# An antibody Fv against a Klebsiella disulfide oxidoreductase

Our target is a protein disulfide oxidoreductase from Klebsiella pneumoniae, and our binder is an antibody Fv.

Here is the target: MDYFRQPALPQNVSATSLQTLDGRTLDLNAISQQKPLLLYVWATWCGVCRYTTPSVASLAADGGNVLTVALRSGDNVTLEKWLTRKKLALPTVNDPSGQLARQWDIQVTPTLVVISQGEVKSVTTGWTSSWGMRLRLWLASW

And here is the starting design: VH: EVTLKESGPALVKPTQTLTLTCTFSGFSLSSGTVIAGWIRQPPGKALEWLANIVSEDLTIYNPSLKNRLTISKDTSKNQVVLTMTNMDPVDTATYYCARDLNLRFDVWGQGTMVTVSS VL: DIQMTQSPSSLSASVGDRVTITCLASEDDPFSLAWYQQKPGKAPKLLIYAASTLQSGVPSRFSGSGSGTDYTLTISSLQPEDFATYYCQQASSTQTTFGGGTKVEIK

Predicted complex (target, then binder):
Amino acid sequence: MDYFRQPALPQNVSATSLQTLDGRTLDLNAISQQKPLLLYVWATWCGVCRYTTPSVASLAADGGNVLTVALRSGDNVTLEKWLTRKKLALPTVNDPSGQLARQWDIQVTPTLVVISQGEVKSVTTGWTSSWGMRLRLWLASW
Amino acid sequence: EVTLKESGPALVKPTQTLTLTCTFSGFSLSSGTVIAGWIRQPPGKALEWLANIVSEDLTIYNPSLKNRLTISKDTSKNQVVLTMTNMDPVDTATYYCARDLNLRFDVWGQGTMVTVSS
Amino acid sequence: DIQMTQSPSSLSASVGDRVTITCLASEDDPFSLAWYQQKPGKAPKLLIYAASTLQSGVPSRFSGSGSGTDYTLTISSLQPEDFATYYCQQASSTQTTFGGGTKVEIK
Repeated sequence: MDYFRQPALPQNVSATSLQTLDGRTLDLNAISQQKPLLLYVWATWCGVCRYTTPSVASLAADGGNVLTVALRSGDNVTLEKWLTRKKLALPTVNDPSGQLARQWDIQVTPTLVVISQGEVKSVTTGWTSSWGMRLRLWLASW
Repeated sequence: EVTLKESGPALVKPTQTLTLTCTFSGFSLSSGTVIAGWIRQPPGKALEWLANIVSEDLTIYNPSLKNRLTISKDTSKNQVVLTMTNMDPVDTATYYCARDLNLRFDVWGQGTMVTVSS
Repeated sequence: DIQMTQSPSSLSASVGDRVTITCLASEDDPFSLAWYQQKPGKAPKLLIYAASTLQSGVPSRFSGSGSGTDYTLTISSLQPEDFATYYCQQASSTQTTFGGGTKVEIK
């Protein structure tokens, strides 16, 4: 069928080393071992993300295993100020050029990738409810 | 090419309910990344945003009109529907539908004029 | 509720003039700001989004700037086809708001 109607699964996700805004280096395989990871790709200019990002923040506040990737949302200083103003305390990797999203073949925001033990378990694009996120994470723990 | 076309009555009596339909062509409303919206403009006056819809579970309304408005999608017909209750002559306006793609209305319908009078 | 104060409400200018229109948001909470042109009897047309990004097909004489609460649309050299009403629009976390409009007339 038409390839452009379905999101592509990210490639080489478990082999990717990432650096957060606060300078930590993270291994997606390692941080998804004990419980499933929600990898959330978003942007400050993304209309749906203004609703999805608070849900992700709530999940993280409830103890969910979350890492976010900000796509084309300015440099580190700009993004840190934006997150502080919106009171969003989330582990965040910046992708100001969009190079990381292109490597993962992620073309749509928001995109939610659930990873367990280094394996991609689900990929969801667009609007996803808080219950939908939690269900996907719970299913991936099996 | 994406196009939008508004349809509905040109004349409505006070207290009646207005139902407007926006039909999308060249784009599917089943996408979870696109927002459809309604904006009105009274003759000679400024634009006034009414409502946006992301999904059946996520609708956003102008706070001053929220108790009179309902917005819904019919993805099988590729349509967005606006219902506005208790119409009054001050609601006389051109009603536009538009696509909100990443925080801007990039495609607009031509608009439909709705007159509210006895 | 976020208010958008757009000024001036109208202006008269000659072809070739530099025109500046401003929008002031009541709160510093925009996700984006856009500018629209509307000619009589027509739907609005998007000119600028994300405060300063020019929409495809829009002449380069249009530019936008600003951040926080203060935003500006500039037409560097007014052309005959630029007579129209201009609106700013912001999107916030809870609503979308248009400015009151600026009517640009030929002198």

The site centers on target residues T44 to Y51, where a loop runs into a helix carrying R50. Helical W82, R85 and K86 add aromatic surface and positive charge, while other loops contribute V108 and W127.

I call binder residues heavy or light, numbered sequentially along each chain; residues without a chain name belong to the target. Every structure and change in binding here is predicted, and none is measured.

## 1. Heavy 60, heavy 103 and light 91

We begin with heavy I60→V + heavy L103→K + light A91→S, which is predicted to bind far more tightly than the start. In CDR-H3, the lysine stays against W45, C46 and R50 and hydrogen-bonds to the T44 backbone, which a leucine side chain cannot do. In CDR-L3, serine hydrogen-bonds to R50, which alanine only grazes. Heavy V60, in CDR-H2, still meets Y51.

Elsewhere, heavy D100 gains a salt bridge to R50, while light S92 loses its bond there. We cannot yet divide the credit, and all three mutations enter the baseline.

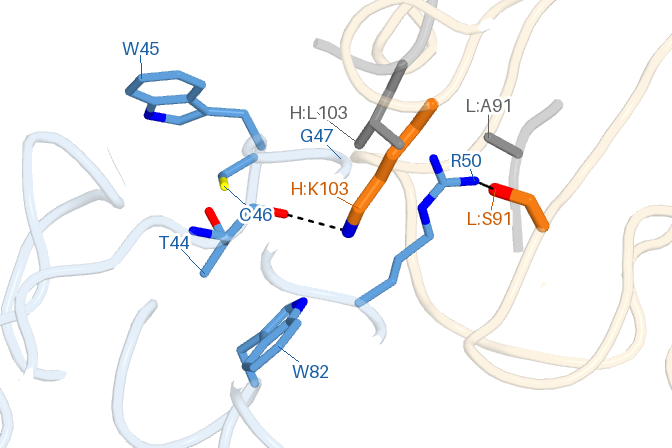
Heavy L103→K and light A91→S near T44, W45 and R50, with old side chains gray, new ones orange and target residues blue. Dashes in these pictures mark polar contacts in a single prediction; the description keeps to bonds found in a majority of the models.

## 2. Heavy 33

Heavy T33→L, in CDR-H1, is computed to be highly unfavorable. The threonine lies against V48 and W127 and hydrogen-bonds to the W127 backbone. The mutant cannot be placed reliably, so we can only infer that leucine, larger and without a hydroxyl, fits this spot poorly.

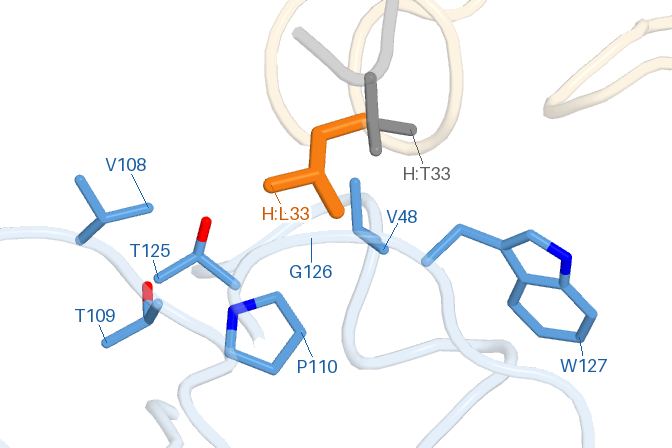
Heavy T33→L laid onto the baseline pose, near V48, V108 and W127.

## 3. Heavy 58, heavy 102 and light 28

Next, heavy L58→R + heavy N102→D + light D28→G is far inferior by the score. In the baseline, heavy L58 touches Y51 and W127, heavy N102 meets W45 and bonds to the G47 backbone, and light D28 pairs with R85. No dependable pose emerges for the mutant. Adding charges beside aromatic rings could hurt, as could removing a salt bridge, but we cannot separate them.

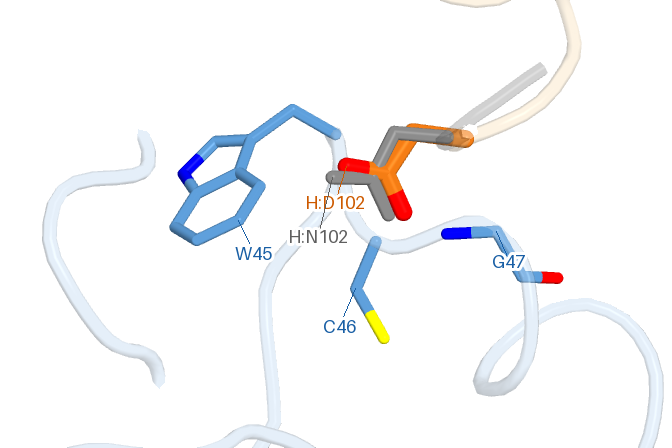
Heavy N102→D overlaid on the baseline pose, beside W45, C46 and G47.

## 4. Heavy 55

With heavy S55→I, in CDR-H2, the antibody is predicted to bind more weakly. Both residues touch W127, but only serine hydrogen-bonds to it. The bonds from heavy D57 to W127 and heavy N102 to G47 also disappear. Extra hydrocarbon seems a poor trade for a small polar group here, and we keep serine.

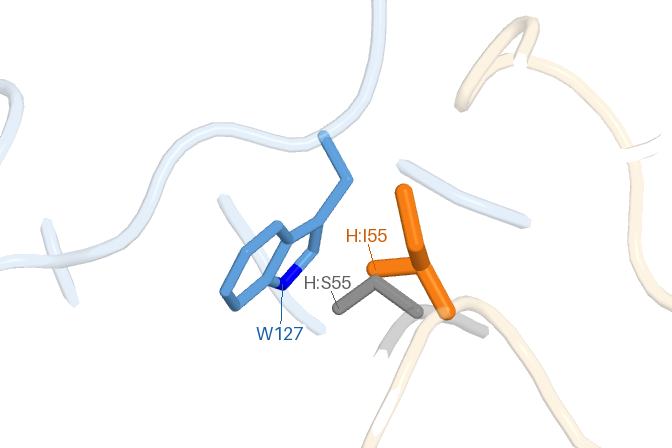
Heavy S55→I beside W127.

## 5. Light 31

Light F31→I, in CDR-L1, is predicted to be very harmful. Phenylalanine spans T44, W45 and W82, whereas isoleucine reaches only W45. A broad, flat ring probably covers these tryptophans in a way that a shorter, branched side chain cannot, so being hydrophobic is apparently not enough.

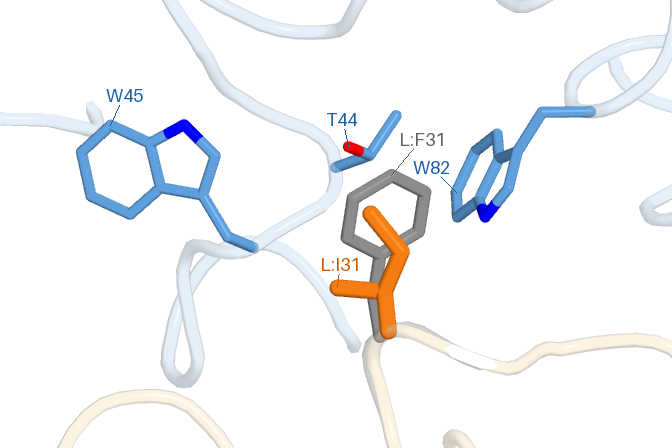
Light F31→I with T44, W45 and W82.

## 6. Light 91

Now take light S91→T, which is far inferior to the baseline by the score. Threonine keeps the hydrogen bond to R50 and also presses against that residue, but the pose shifts and heavy D57 loses its bond to W127. The likely reading is that the added methyl group has too little room.

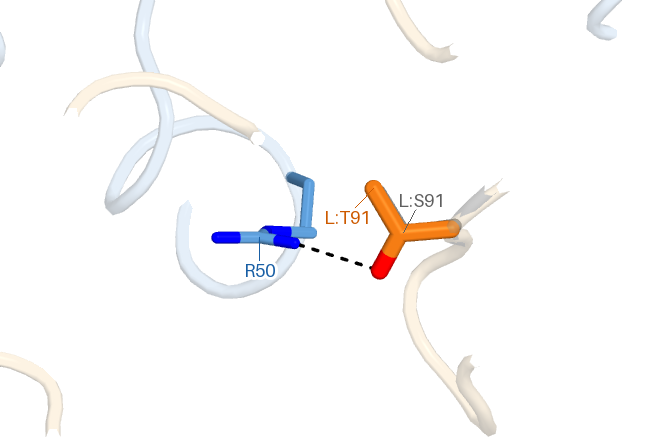
Light S91→T beside R50.

## 7. Heavy 103

Heavy K103→L restores the starting residue and is predicted to bind much more weakly. Leucine rests on W45, G47 and R50, but gives up the T44 hydrogen bond and the C46 contact. Farther away, light E27 loses its salt bridge to K86. This isolates lysine as an important part of the first mutant's gain, perhaps because it combines reach with a polar tip.

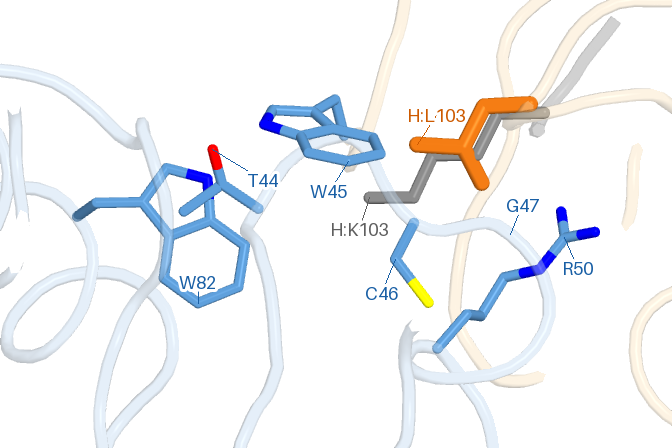
Heavy K103→L among T44, W45, C46 and R50.

## 8. Light 91

Another reversion, light S91→A, is computed to be unfavorable. Without the hydroxyl, this position merely brushes R50. Light S92 and light S93 pick up contacts with the arginine, apparently without making up the loss. Serine stays, seemingly because it offers the bond alanine lacks without the bulk of threonine.

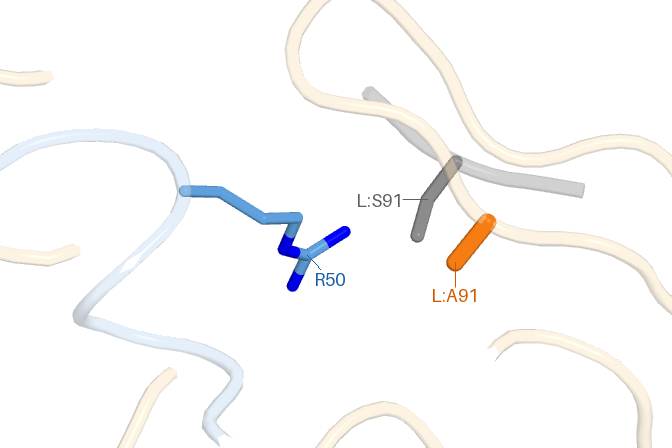
Light S91→A next to R50.

## 9. Heavy 35

Heavy I35→Q, in CDR-H1, is predicted to be severely harmful. Isoleucine sits against V48, a match of nonpolar side chains. Burying an amide there would plausibly cost it favorable interactions with water, although we have no trustworthy mutant pose to check that against.

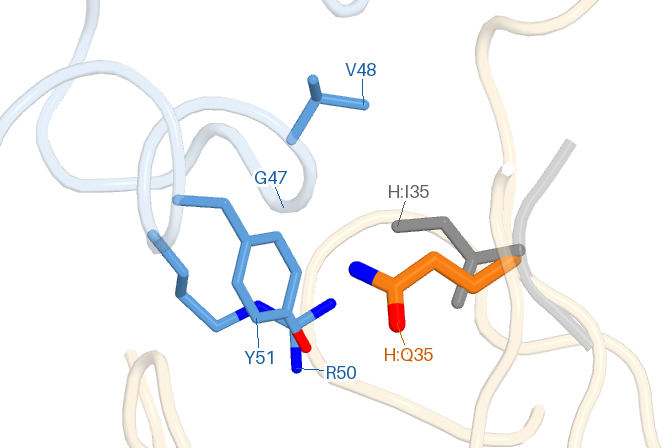
Heavy I35→Q laid onto the baseline pose, near G47, V48 and Y51.

## 10. Heavy 100

Heavy D100→E, in CDR-H3, is predicted to be helpful, and it joins the baseline. Both acids form a salt bridge with R50, and glutamate's extra methylene may allow a more comfortable geometry, though the contacts do not settle the reason.

Heavy T33 now meets V108, and heavy K103 touches G47. Notice that the bonds from heavy D57 to W127 and heavy N102 to G47 vanish here too, so their loss alone is unlikely to explain the earlier setbacks.

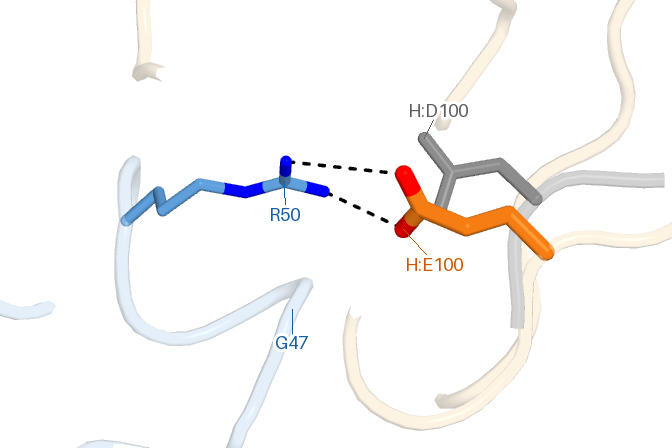
Heavy D100→E with G47 and R50.

## 11. Heavy 33, heavy 103 and light 30

Together, heavy T33→S + heavy K103→Y + light P30→M are predicted to be harmless, about level with the baseline. Tyrosine covers W45, C46, G47 and R50 as lysine does, without the T44 bond. The serine only skims V48, V108 and G126, and methionine loses proline's faint touch on R85.

Light S91 also lets go of R50, while the light S92 backbone bonds to it. A large ring may compensate for lysine's bond, at least in this company. The baseline stays unchanged.

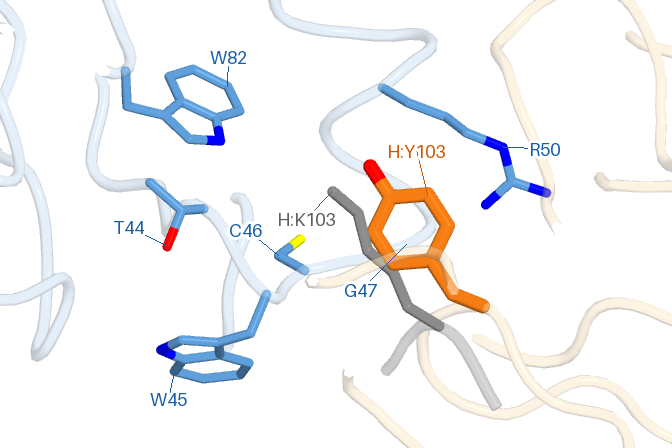
Heavy K103→Y among W45, C46, G47 and R50.

## 12. Heavy 59, 60 and 103

Heavy T59→N + heavy V60→I + heavy K103→L is inferior by the score. Heavy 59 has no lasting contact with the target either way, and heavy 60 keeps touching Y51. Leucine again loses T44 and C46, and CDR-L1 contacts rearrange around R85 and K86. Mutant 7 makes leucine the natural suspect, though the drop is milder here.

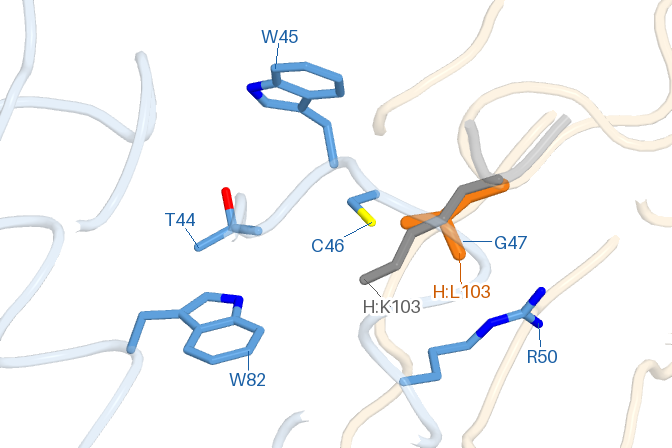
Heavy K103→L near T44, W45, C46 and R50.

## 13. Heavy 54, heavy 60 and light 28

The combination heavy V54→F + heavy V60→S + light D28→E is computed to be strongly unfavorable. In the baseline, both valines meet Y51, heavy V54 also meets W127, and light D28 holds R85. The mutant's placement is uncertain. Phenylalanine might crowd the aromatics, serine removes nonpolar surface, and glutamate moves a charge outward; any could contribute.

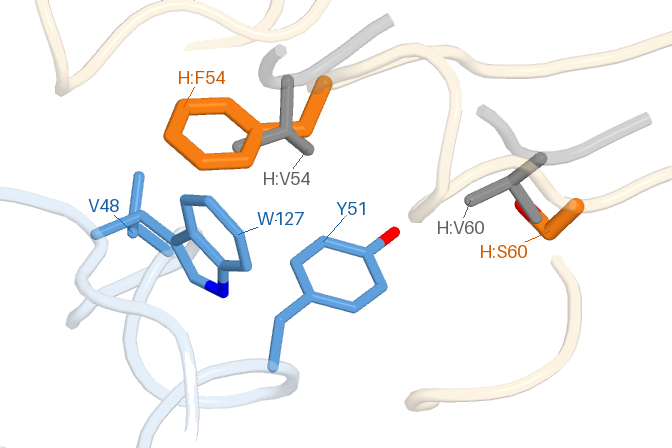
Heavy V54→F and heavy V60→S with V48, Y51 and W127.

## 14. Heavy 32, light 91 and light 93

With heavy G32→N + light S91→K + light S93→M, the antibody is predicted to bind far more weakly. In the baseline, heavy G32 bonds backbone to backbone with W127, light S91 bonds to R50, and light S93 leans on Y51. A long, positive lysine beside R50 looks troublesome, but with simultaneous mutations and no reliable pose, that remains a guess.

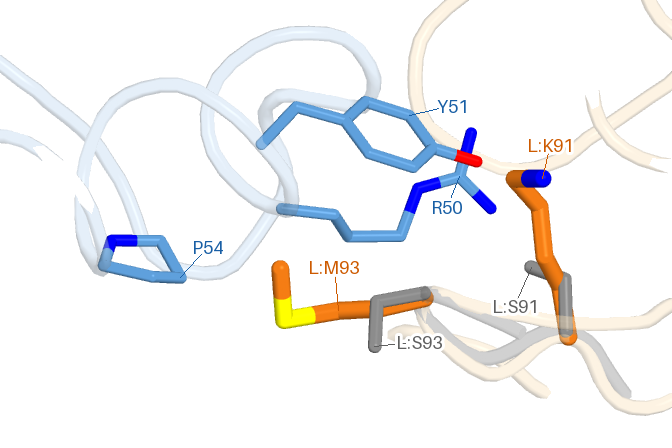
Light S93→M and light S91→K overlaid on the baseline pose, near R50, Y51 and P54.

## 15. Heavy 100, heavy 103 and light 91

Heavy E100→D + heavy K103→L + light S91→A comes out far inferior by the score. Aspartate keeps the salt bridge to R50, but the bonds from heavy 103 to T44 and light 91 to R50 are gone. Only heavy V60 now differs from the start, which suggests that valine alone cannot account for the baseline's advantage.

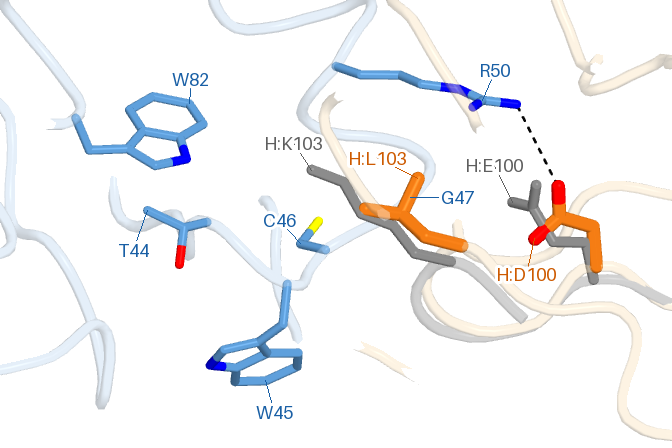
Heavy K103→L and heavy E100→D around T44, W45 and R50.

## 16. Heavy 32, 35 and 102

Heavy G32→S + heavy I35→D + heavy N102→G is predicted to be very harmful. The original residues meet W127, V48 and W45, respectively, and the mutant finds no convincing arrangement on the target. A charge against V48 would fit our reading of mutant 9, but changes in backbone freedom at the other positions may matter too.

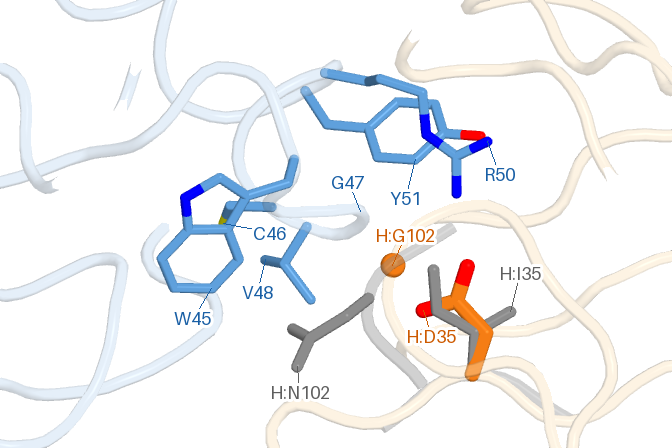
Heavy I35→D and heavy N102→G laid onto the baseline pose, near W45, G47 and V48.

## What this target wants

The best design overall is mutant 10, carrying heavy I60→V + heavy D100→E + heavy L103→K + light A91→S. It is predicted to bind far more tightly than the start, with a confidently modelled interface.

Here is its sequence: VH: EVTLKESGPALVKPTQTLTLTCTFSGFSLSSGTVIAGWIRQPPGKALEWLANIVSEDLTVYNPSLKNRLTISKDTSKNQVVLTMTNMDPVDTATYYCARELNKRFDVWGQGTMVTVSS VL: DIQMTQSPSSLSASVGDRVTITCLASEDDPFSLAWYQQKPGKAPKLLIYAASTLQSGVPSRFSGSGSGTDYTLTISSLQPEDFATYYCQQSSSTQTTFGGGTKVEIK

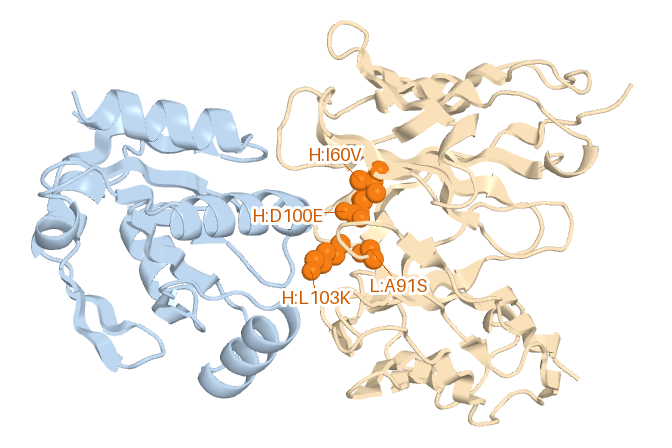
The whole final complex, with the target pale blue, the binder pale orange and side chains that differ from the start as orange spheres.

Around R50, the predictions favor carefully sized polar partners: glutamate over aspartate at heavy 100, and serine over alanine or threonine at light 91. At heavy 103 they favor lysine, which lies along W45 and C46 and reaches the T44 backbone. Leucine fares much worse there, while tyrosine is tolerated in the one combination tried.

Around that center, they favor an aromatic ring at light 31 for W45 and W82, a nonpolar residue at heavy 35 for V48, and small hydroxyl-bearing residues at heavy 33 and 55. The modelled interface also sets aliphatic heavy 54, 58 and 60 against Y51, heavy G32 against the W127 backbone, and acidic light 27 to 29 against R85 and K86, although no single mutation tests those positions.

Finally, the predictions argue against added bulk where a small hydroxyl already fits, polar groups facing V48, and the assumption that one hydrophobic side chain can stand in for another.